A single phenylalanine stands out in the glycine-rich tail of a MoaD/ThiS family protein from Nitrospira. That protein, possibly one domain of a longer chain, was the target for an 89-residue minibinder built around two helices. Every structure and binding verdict here came from computation, with no experiment behind it.

The target: MVTIELLGQLQTVDGERDVAVELTAPVSVRQVIQRQGIQLRHLLQLIREKKVLVTINKKIASDDSLVHDGDAIRLVGHDGFGGSGLGPTHS

The starting binder: SHMEDLLINIILKIVEEFEEAKQPHNKRVEYLNKKINKLEKQGKEDSKEFKFLKKLRKKLNKKWKKFVKIIKKIVKILIEIVFFLHAHQ

Backbone model:
Amino acid sequence: MVTIELLGQLQTVDGERDVAVELTAPVSVRQVIQRQGIQLRHLLQLIREKKVLVTINKKIASDDSLVHDGDAIRLVGHDGFGGSGLGPTHS
Amino acid sequence: SHMEDLLINIILKIVEEFEEAKQPHNKRVEYLNKKINKLEKQGKEDSKEFKFLKKLRKKLNKKWKKFVKIIKKIVKILIEIVFFLHAHQ
């Protein structure tokens, strides 16, 4: 199981901040995000623009870094988040 | 580097504590919304209590927005420092 936490007001399209991914072989961070389809696709552009800090297990990484089973991916946005994915369901 | 790792841990700690602060803020706003909605259902939109609660909710949300803005600026600066250090490794 690989976990992805979205921090700094990053969210899935549905407004979630935690994603769990099954992994059978090591793949890149980019591939993990791509496999989540529409929910995370918007993050790829932000990563390319250096608006997102990519970490694996509390260490700096990139979208080309390999992800292994059991890894914790944290993506931290550092600029103003645009878009409507911030609609809280519990307030 | 050890400095990069230290800064990443600081960034993650700040973001974690910010996320934990959201719950008390959201609960305060929810409480105010319930009281305001009750007064609306009772037709008391002209009451002093209704006007006070709406003003308090507005002030609370404004204060929260300022806090978020400060946290975003701090995190942005720290991340930029991490990128700078990583590029010179």

At the start, the binder's first helix laid I8, I11, L12 and V15 against the target's strands, while D5 and E19 formed salt bridges with target K59 and R17. The second helix put I79 and F83 against target L53. Each candidate was made from the best design so far, the reference, and compared with it.

I79H was likely a setback for predicted binding. The isoleucine had rested on target L53, V76 and H78, and with histidine the binder found no reliable placement. A polar ring may have been a poor match for this largely greasy patch.

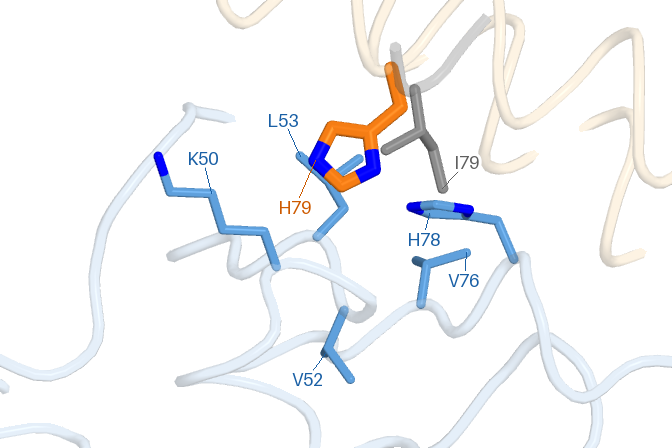
I79H near target L53, V76 and H78, with the old side chain in gray, the new one in orange and target residues in blue. These views use one predicted model apiece and draw its polar contacts as dashes; the text follows the consensus of the predictions, so the two can differ.

E80P probably impaired binding in the model. Neither residue held a steady contact with the target, but the neighboring binder I79 lost target V76, even as a few contacts appeared elsewhere. Proline lacks the backbone hydrogen a helix needs, so it may have distorted the second helix.

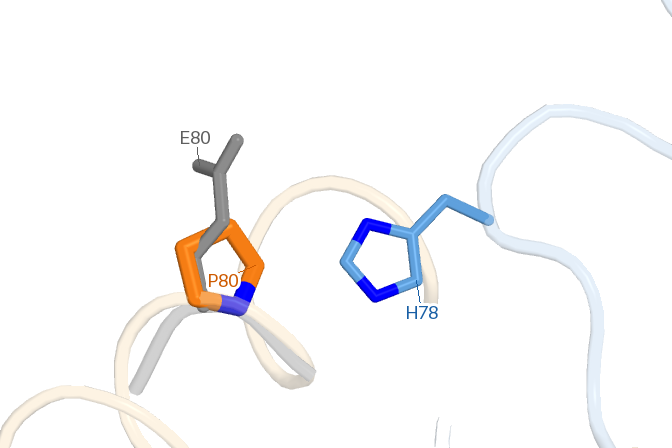
E80P near target H78.

Binding-wise, the K76Y+I79L variant was predicted to be severely impaired. The lysine had leaned on target H78, beside the patch covered by the isoleucine. No dependable complex emerged, and the blame could not be divided between the substitutions.

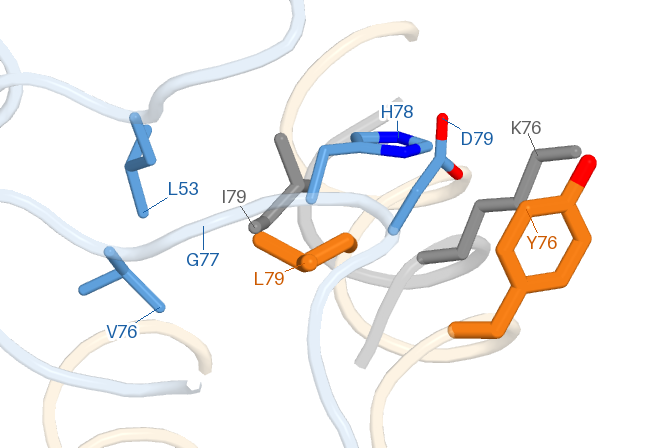
K76Y+I79L with target L53, V76, H78 and D79.

With L12Y in place, predicted binding rose. Leucine had packed against target K58 and R74. Tyrosine kept both, reached target L7 and made a hydrogen bond to target T55. A ring with a polar tip seemed to suit a spot where hydrocarbon surface bordered a hydroxyl group. This candidate became the reference.

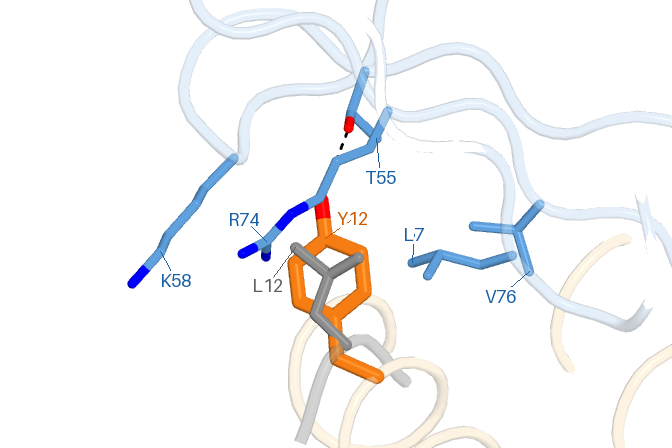
L12Y among target L7, T55, K58 and R74.

The V15I+E19A pair compromised computed affinity for the target. Isoleucine touched target L7 as valine had, but alanine gave up the glutamate's salt bridge to target R17 and hydrogen bond to target Q9. The binder shifted, and its F18 and V68 left target F81. The missing polar links were a plausible cause, though neither substitution was tried alone.

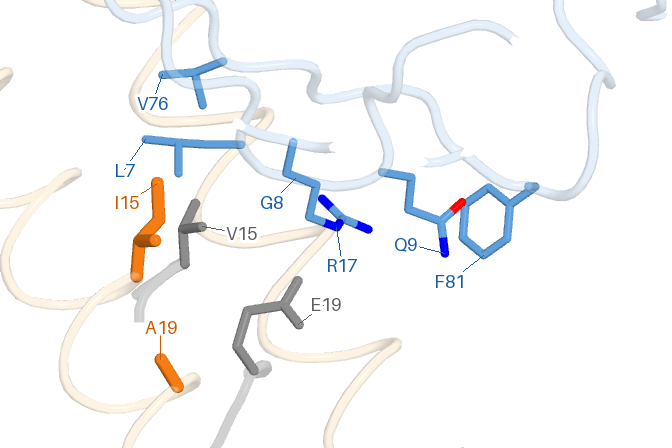
V15I+E19A with target L7, Q9, R17 and F81.

After I8Y+Y12E+I71L, the binder showed a large loss in predicted affinity and had no trustworthy position on the target. Binder I8 had packed on target T55 and I60, Y12 had bonded to target T55, and I71 had touched target F81. With all of them disturbed at once, no culprit could be picked out.

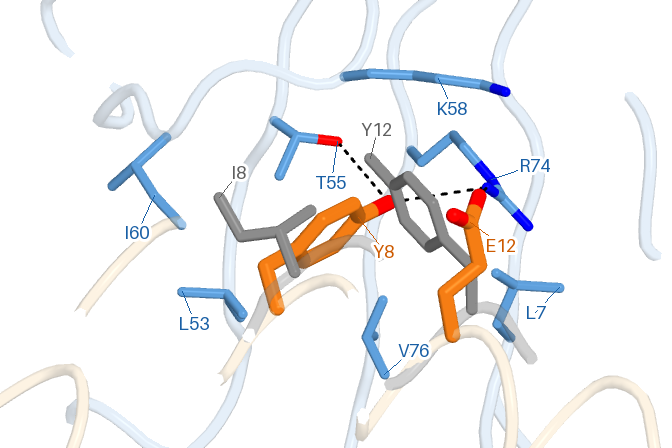
I8Y and Y12E with target L7, T55, K58, I60 and R74.

E16K+I79M+F83R was likely an improvement, by the prediction. At binder position 16, where glutamate had no lasting partner, lysine formed a salt bridge with target E5 and packed on target L7, although it sat near the like charge of target R74. Methionine kept the isoleucine's contacts and added target G77. Arginine gave up phenylalanine's packing on target L53 but stayed against target K50, donating hydrogen bonds to the backbone of K50 and V52. Any of these could have helped, and all three passed into the new reference.

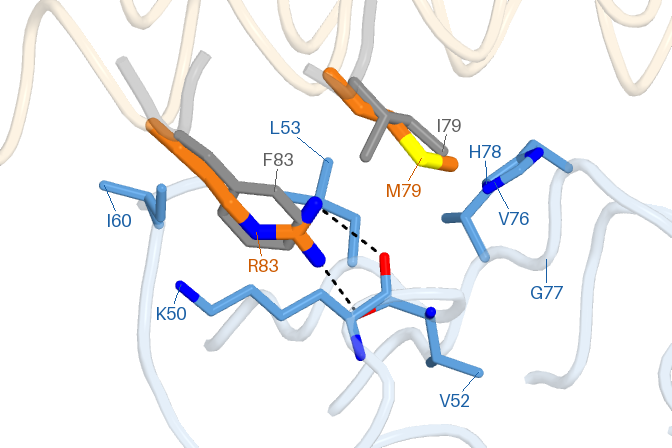
I79M and F83R with target K50, V52, L53, V76, G77 and H78.

V68G probably made no difference to modelled binding. Valine had packed on target F81 and G82, which glycine only grazed, so that packing appeared dispensable. The reference was kept.

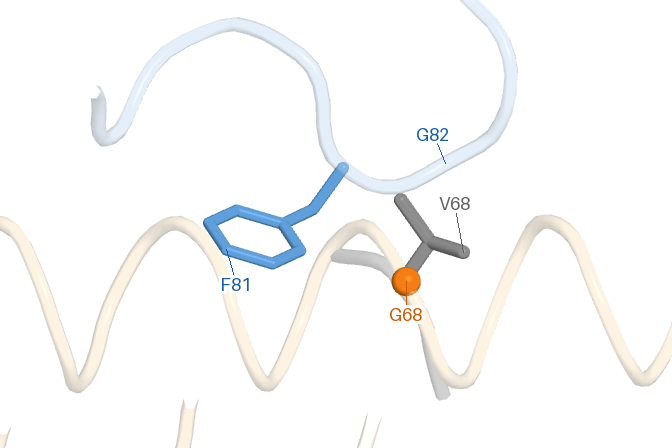
V68G beside target F81 and G82.

As for binding, the K76Q+R83Q variant was predicted to be badly impaired. Glutamine at binder position 76 still lay against target H78. At 83, it lost the backbone hydrogen bonds to target K50 and V52 and merely brushed target I60, while binder V15 and M79 slipped off target V76. This suggested that arginine's reach mattered, though the loss of the lysine's charge may also have counted.

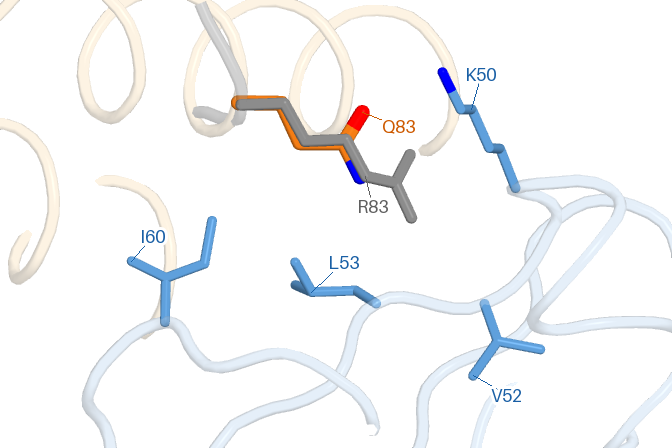
R83Q near target K50, V52, L53 and I60.

With I11M+Y12D+F18Y in place, predicted binding fell steeply, and the model could not settle on a complex. Binder I11 had by now only skimmed target L53 and V76, while F18 had packed on target Q9 and F81. Replacing the well-packed tyrosine with a short acid was the natural suspect, but it was not isolated.

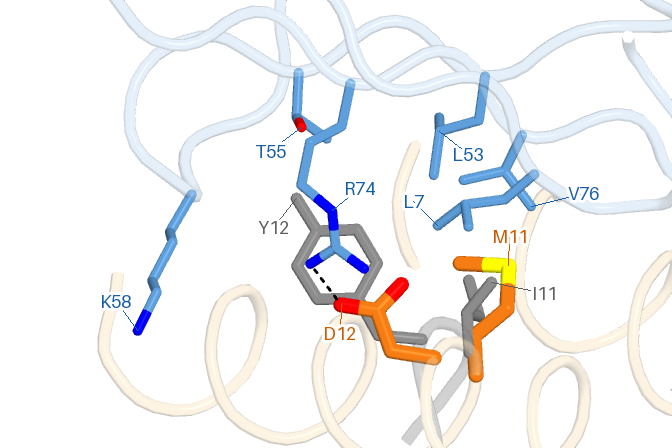
I11M and Y12D with target L7, L53, T55, R74 and V76.

The K22E substitution left computed affinity about where it was. Glutamate made a hydrogen bond to target Q9 just as lysine had, and binder E19 switched from Q9 to the backbone of target G8. An amide can both donate and accept hydrogen bonds, which may explain why either charge served. The substitution was not retained.

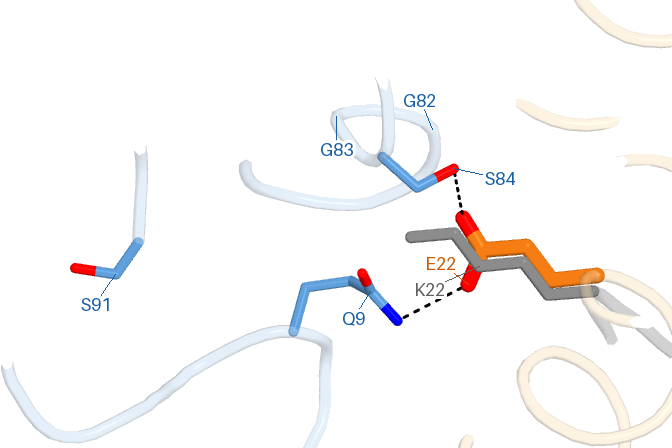
K22E near target Q9, G82 and G83.

After E17G+F18Y+K22E, the binder showed parity with the reference in predicted affinity. Binder position 17 had no steady contact either way. Tyrosine kept the packing on target Q9 and F81 and added a hydrogen bond to the backbone of target G82, but binder residues 19 and 22 both lost their bonds to target Q9. Gains and losses may have cancelled, and the reference stood.

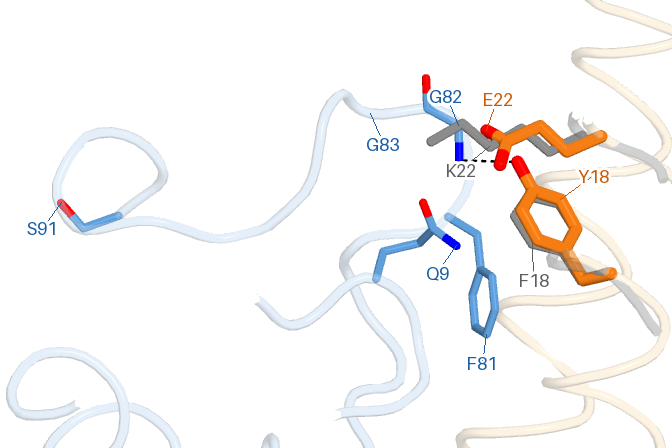
F18Y and K22E with target Q9, F81 and G82.

I8W+F18I was likely a major setback, with no credible complex predicted. Binder I8 had nestled against target T55, K58, K59 and I60, where tryptophan may have been too bulky. The other substitution removed the ring that lay on target Q9 and F81, so either could have been responsible.

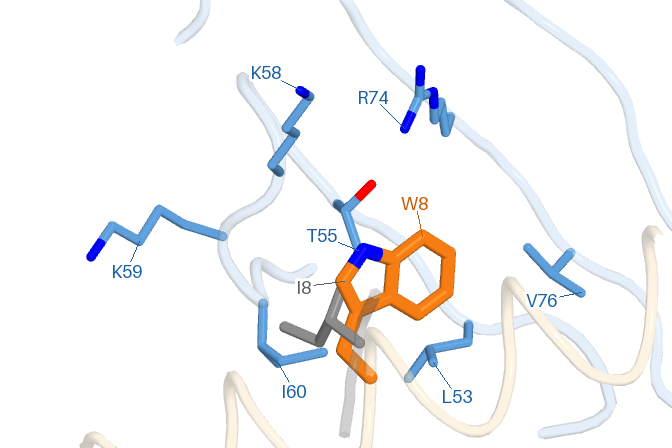
I8W among target T55, K58, K59 and I60.

F18Y+V68G probably improved binding, according to the model. Tyrosine again kept its hold on target Q9 and F81 and bonded to the backbone of target G82, while glycine again all but let go of target F81 and G82. Since V68G alone had been neutral, the hydroxyl was the likelier source of the gain, though the two may have worked together. Both were carried into the new reference.

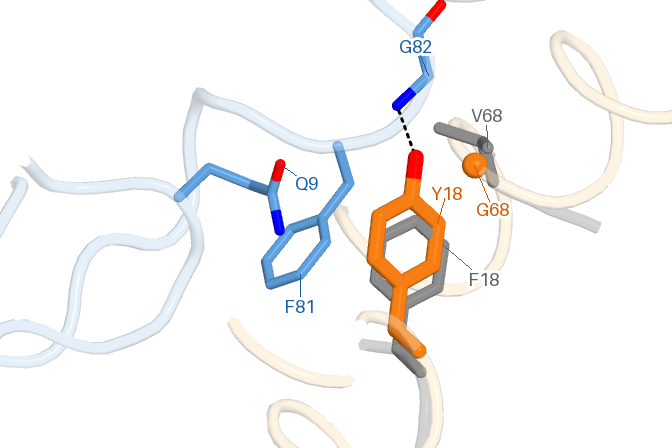
F18Y+V68G around target Q9, F81 and G82.

In binding terms, the Y12L+K65M variant was predicted to be heavily impaired. Tyrosine had touched target L7, K58, R74 and V76 and bonded to T55, whereas leucine kept only R74. Binder position 65 made just glancing contact with the target's tail, before and after. Together with the earlier gain from L12Y alone, this pointed to the lost tyrosine.

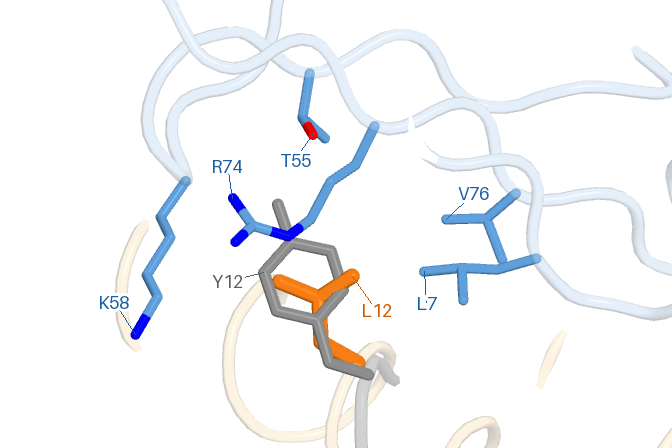
Y12L among target L7, T55, K58, R74 and V76.

With K13G+V29M in place, predicted binding stayed level. Neither original residue had a steady partner, nor did the glycine. Methionine reached target L86 to no evident benefit, and the reference was unchanged.

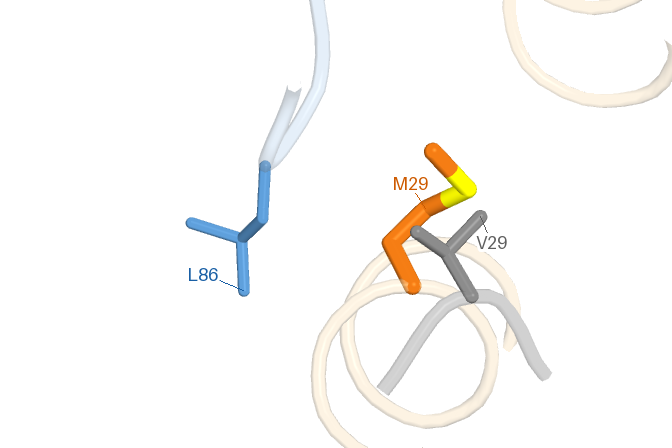
V29M beside target L86.

The V29M substitution alone also left expected affinity much the same, and was not adopted. This time methionine, like valine, made no lasting contact, so the touch on target L86 looked incidental.

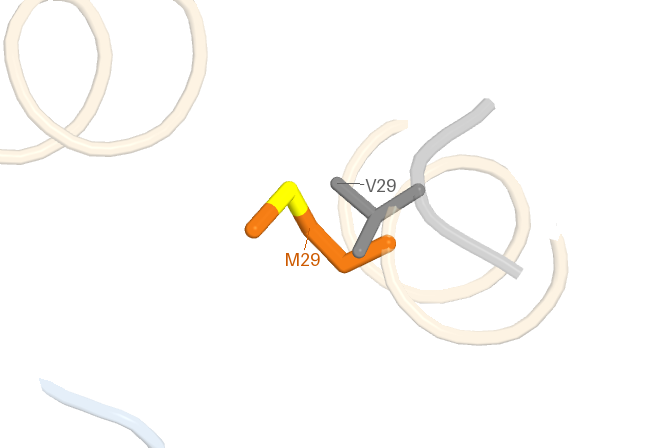
V29M, with no target residue close enough to be drawn.

After V15F+E30N, the binder showed a large drop in predicted affinity. Phenylalanine met the same target residues as valine, L7, G8, V76 and F81, but binder Y12 lost target V76 and binder K16 lost target L7, as though the ring had crowded them out. Asparagine also dropped the glutamate's hydrogen bond and packing with target H90. Either change could have done the damage.

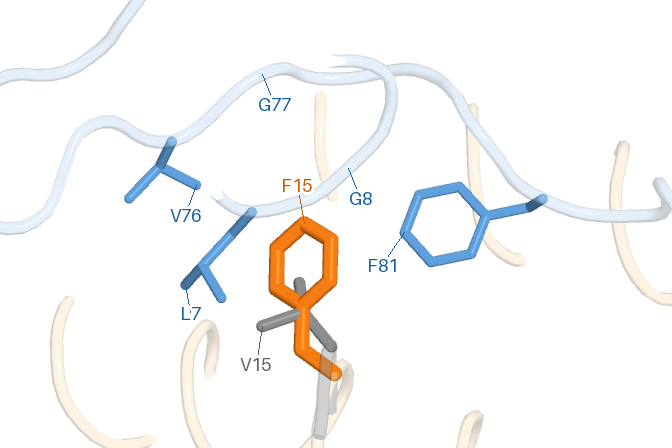
V15F among target L7, G8, V76 and F81.

I11K was likely a severe setback, as the prediction gave no convincing bound arrangement. Isoleucine had made only faint contact with target L53 and V76, which did not explain so large an effect. A charge beside these greasy residues may have been costly to bury, or the binder's own packing may have suffered.

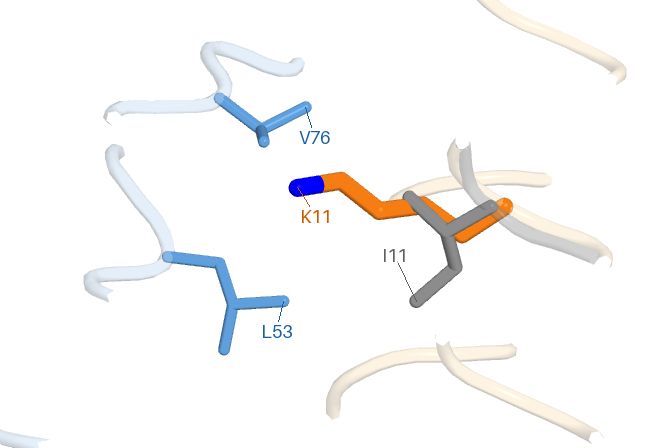
I11K, laid onto the earlier design's pose, near target L53 and V76.

The best design overall was the F18Y+V68G candidate, which differed from the start by L12Y+E16K+F18Y+V68G+I79M+F83R. It was predicted to bind far better than the starting binder, with a confidently modelled interface.

Its sequence: SHMEDLLINIIYKIVKEYEEAKQPHNKRVEYLNKKINKLEKQGKEDSKEFKFLKKLRKKLNKKWKKFGKIIKKIVKILMEIVRFLHAHQ

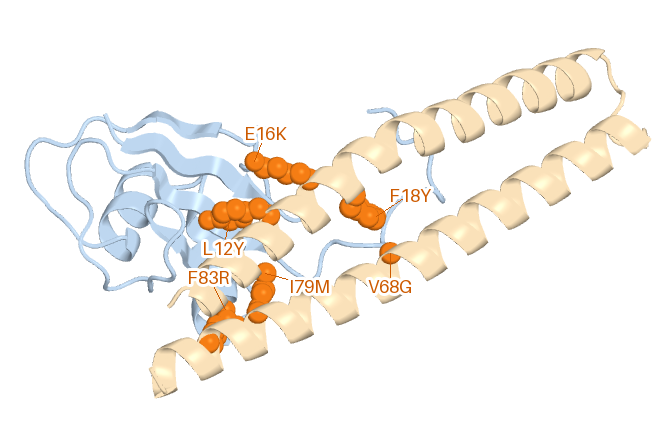
The whole final complex, with the target in pale blue, the binder in pale orange and side chains that differ from the start as orange spheres.

For this target, the predictions favored a nonpolar center on target L7, L53, I60 and V76, covered by modest side chains at binder positions 8, 11 and 15 and by methionine or isoleucine at 79. The clearest single gain was tyrosine at binder 12, which packed broadly and bonded to target T55. Target F81 was surrounded by binder V15, Y18, I71, K72 and V75, with the tyrosine's hydroxyl reaching the tail's backbone. Around the edge, the favored design had arginine at 83 for the backbone of target K50 and V52, and acids at 5 and 19 for target K59 and R17.

The predictions argued against lysine at binder 11, histidine at 79 and proline at 80. Less certainly, because other substitutions came along, they disfavored large rings at 8 or 15, acids at 12 and shorter side chains at 19 or 83. Binder positions 13, 17, 22, 29 and 68 appeared to tolerate the changes tried.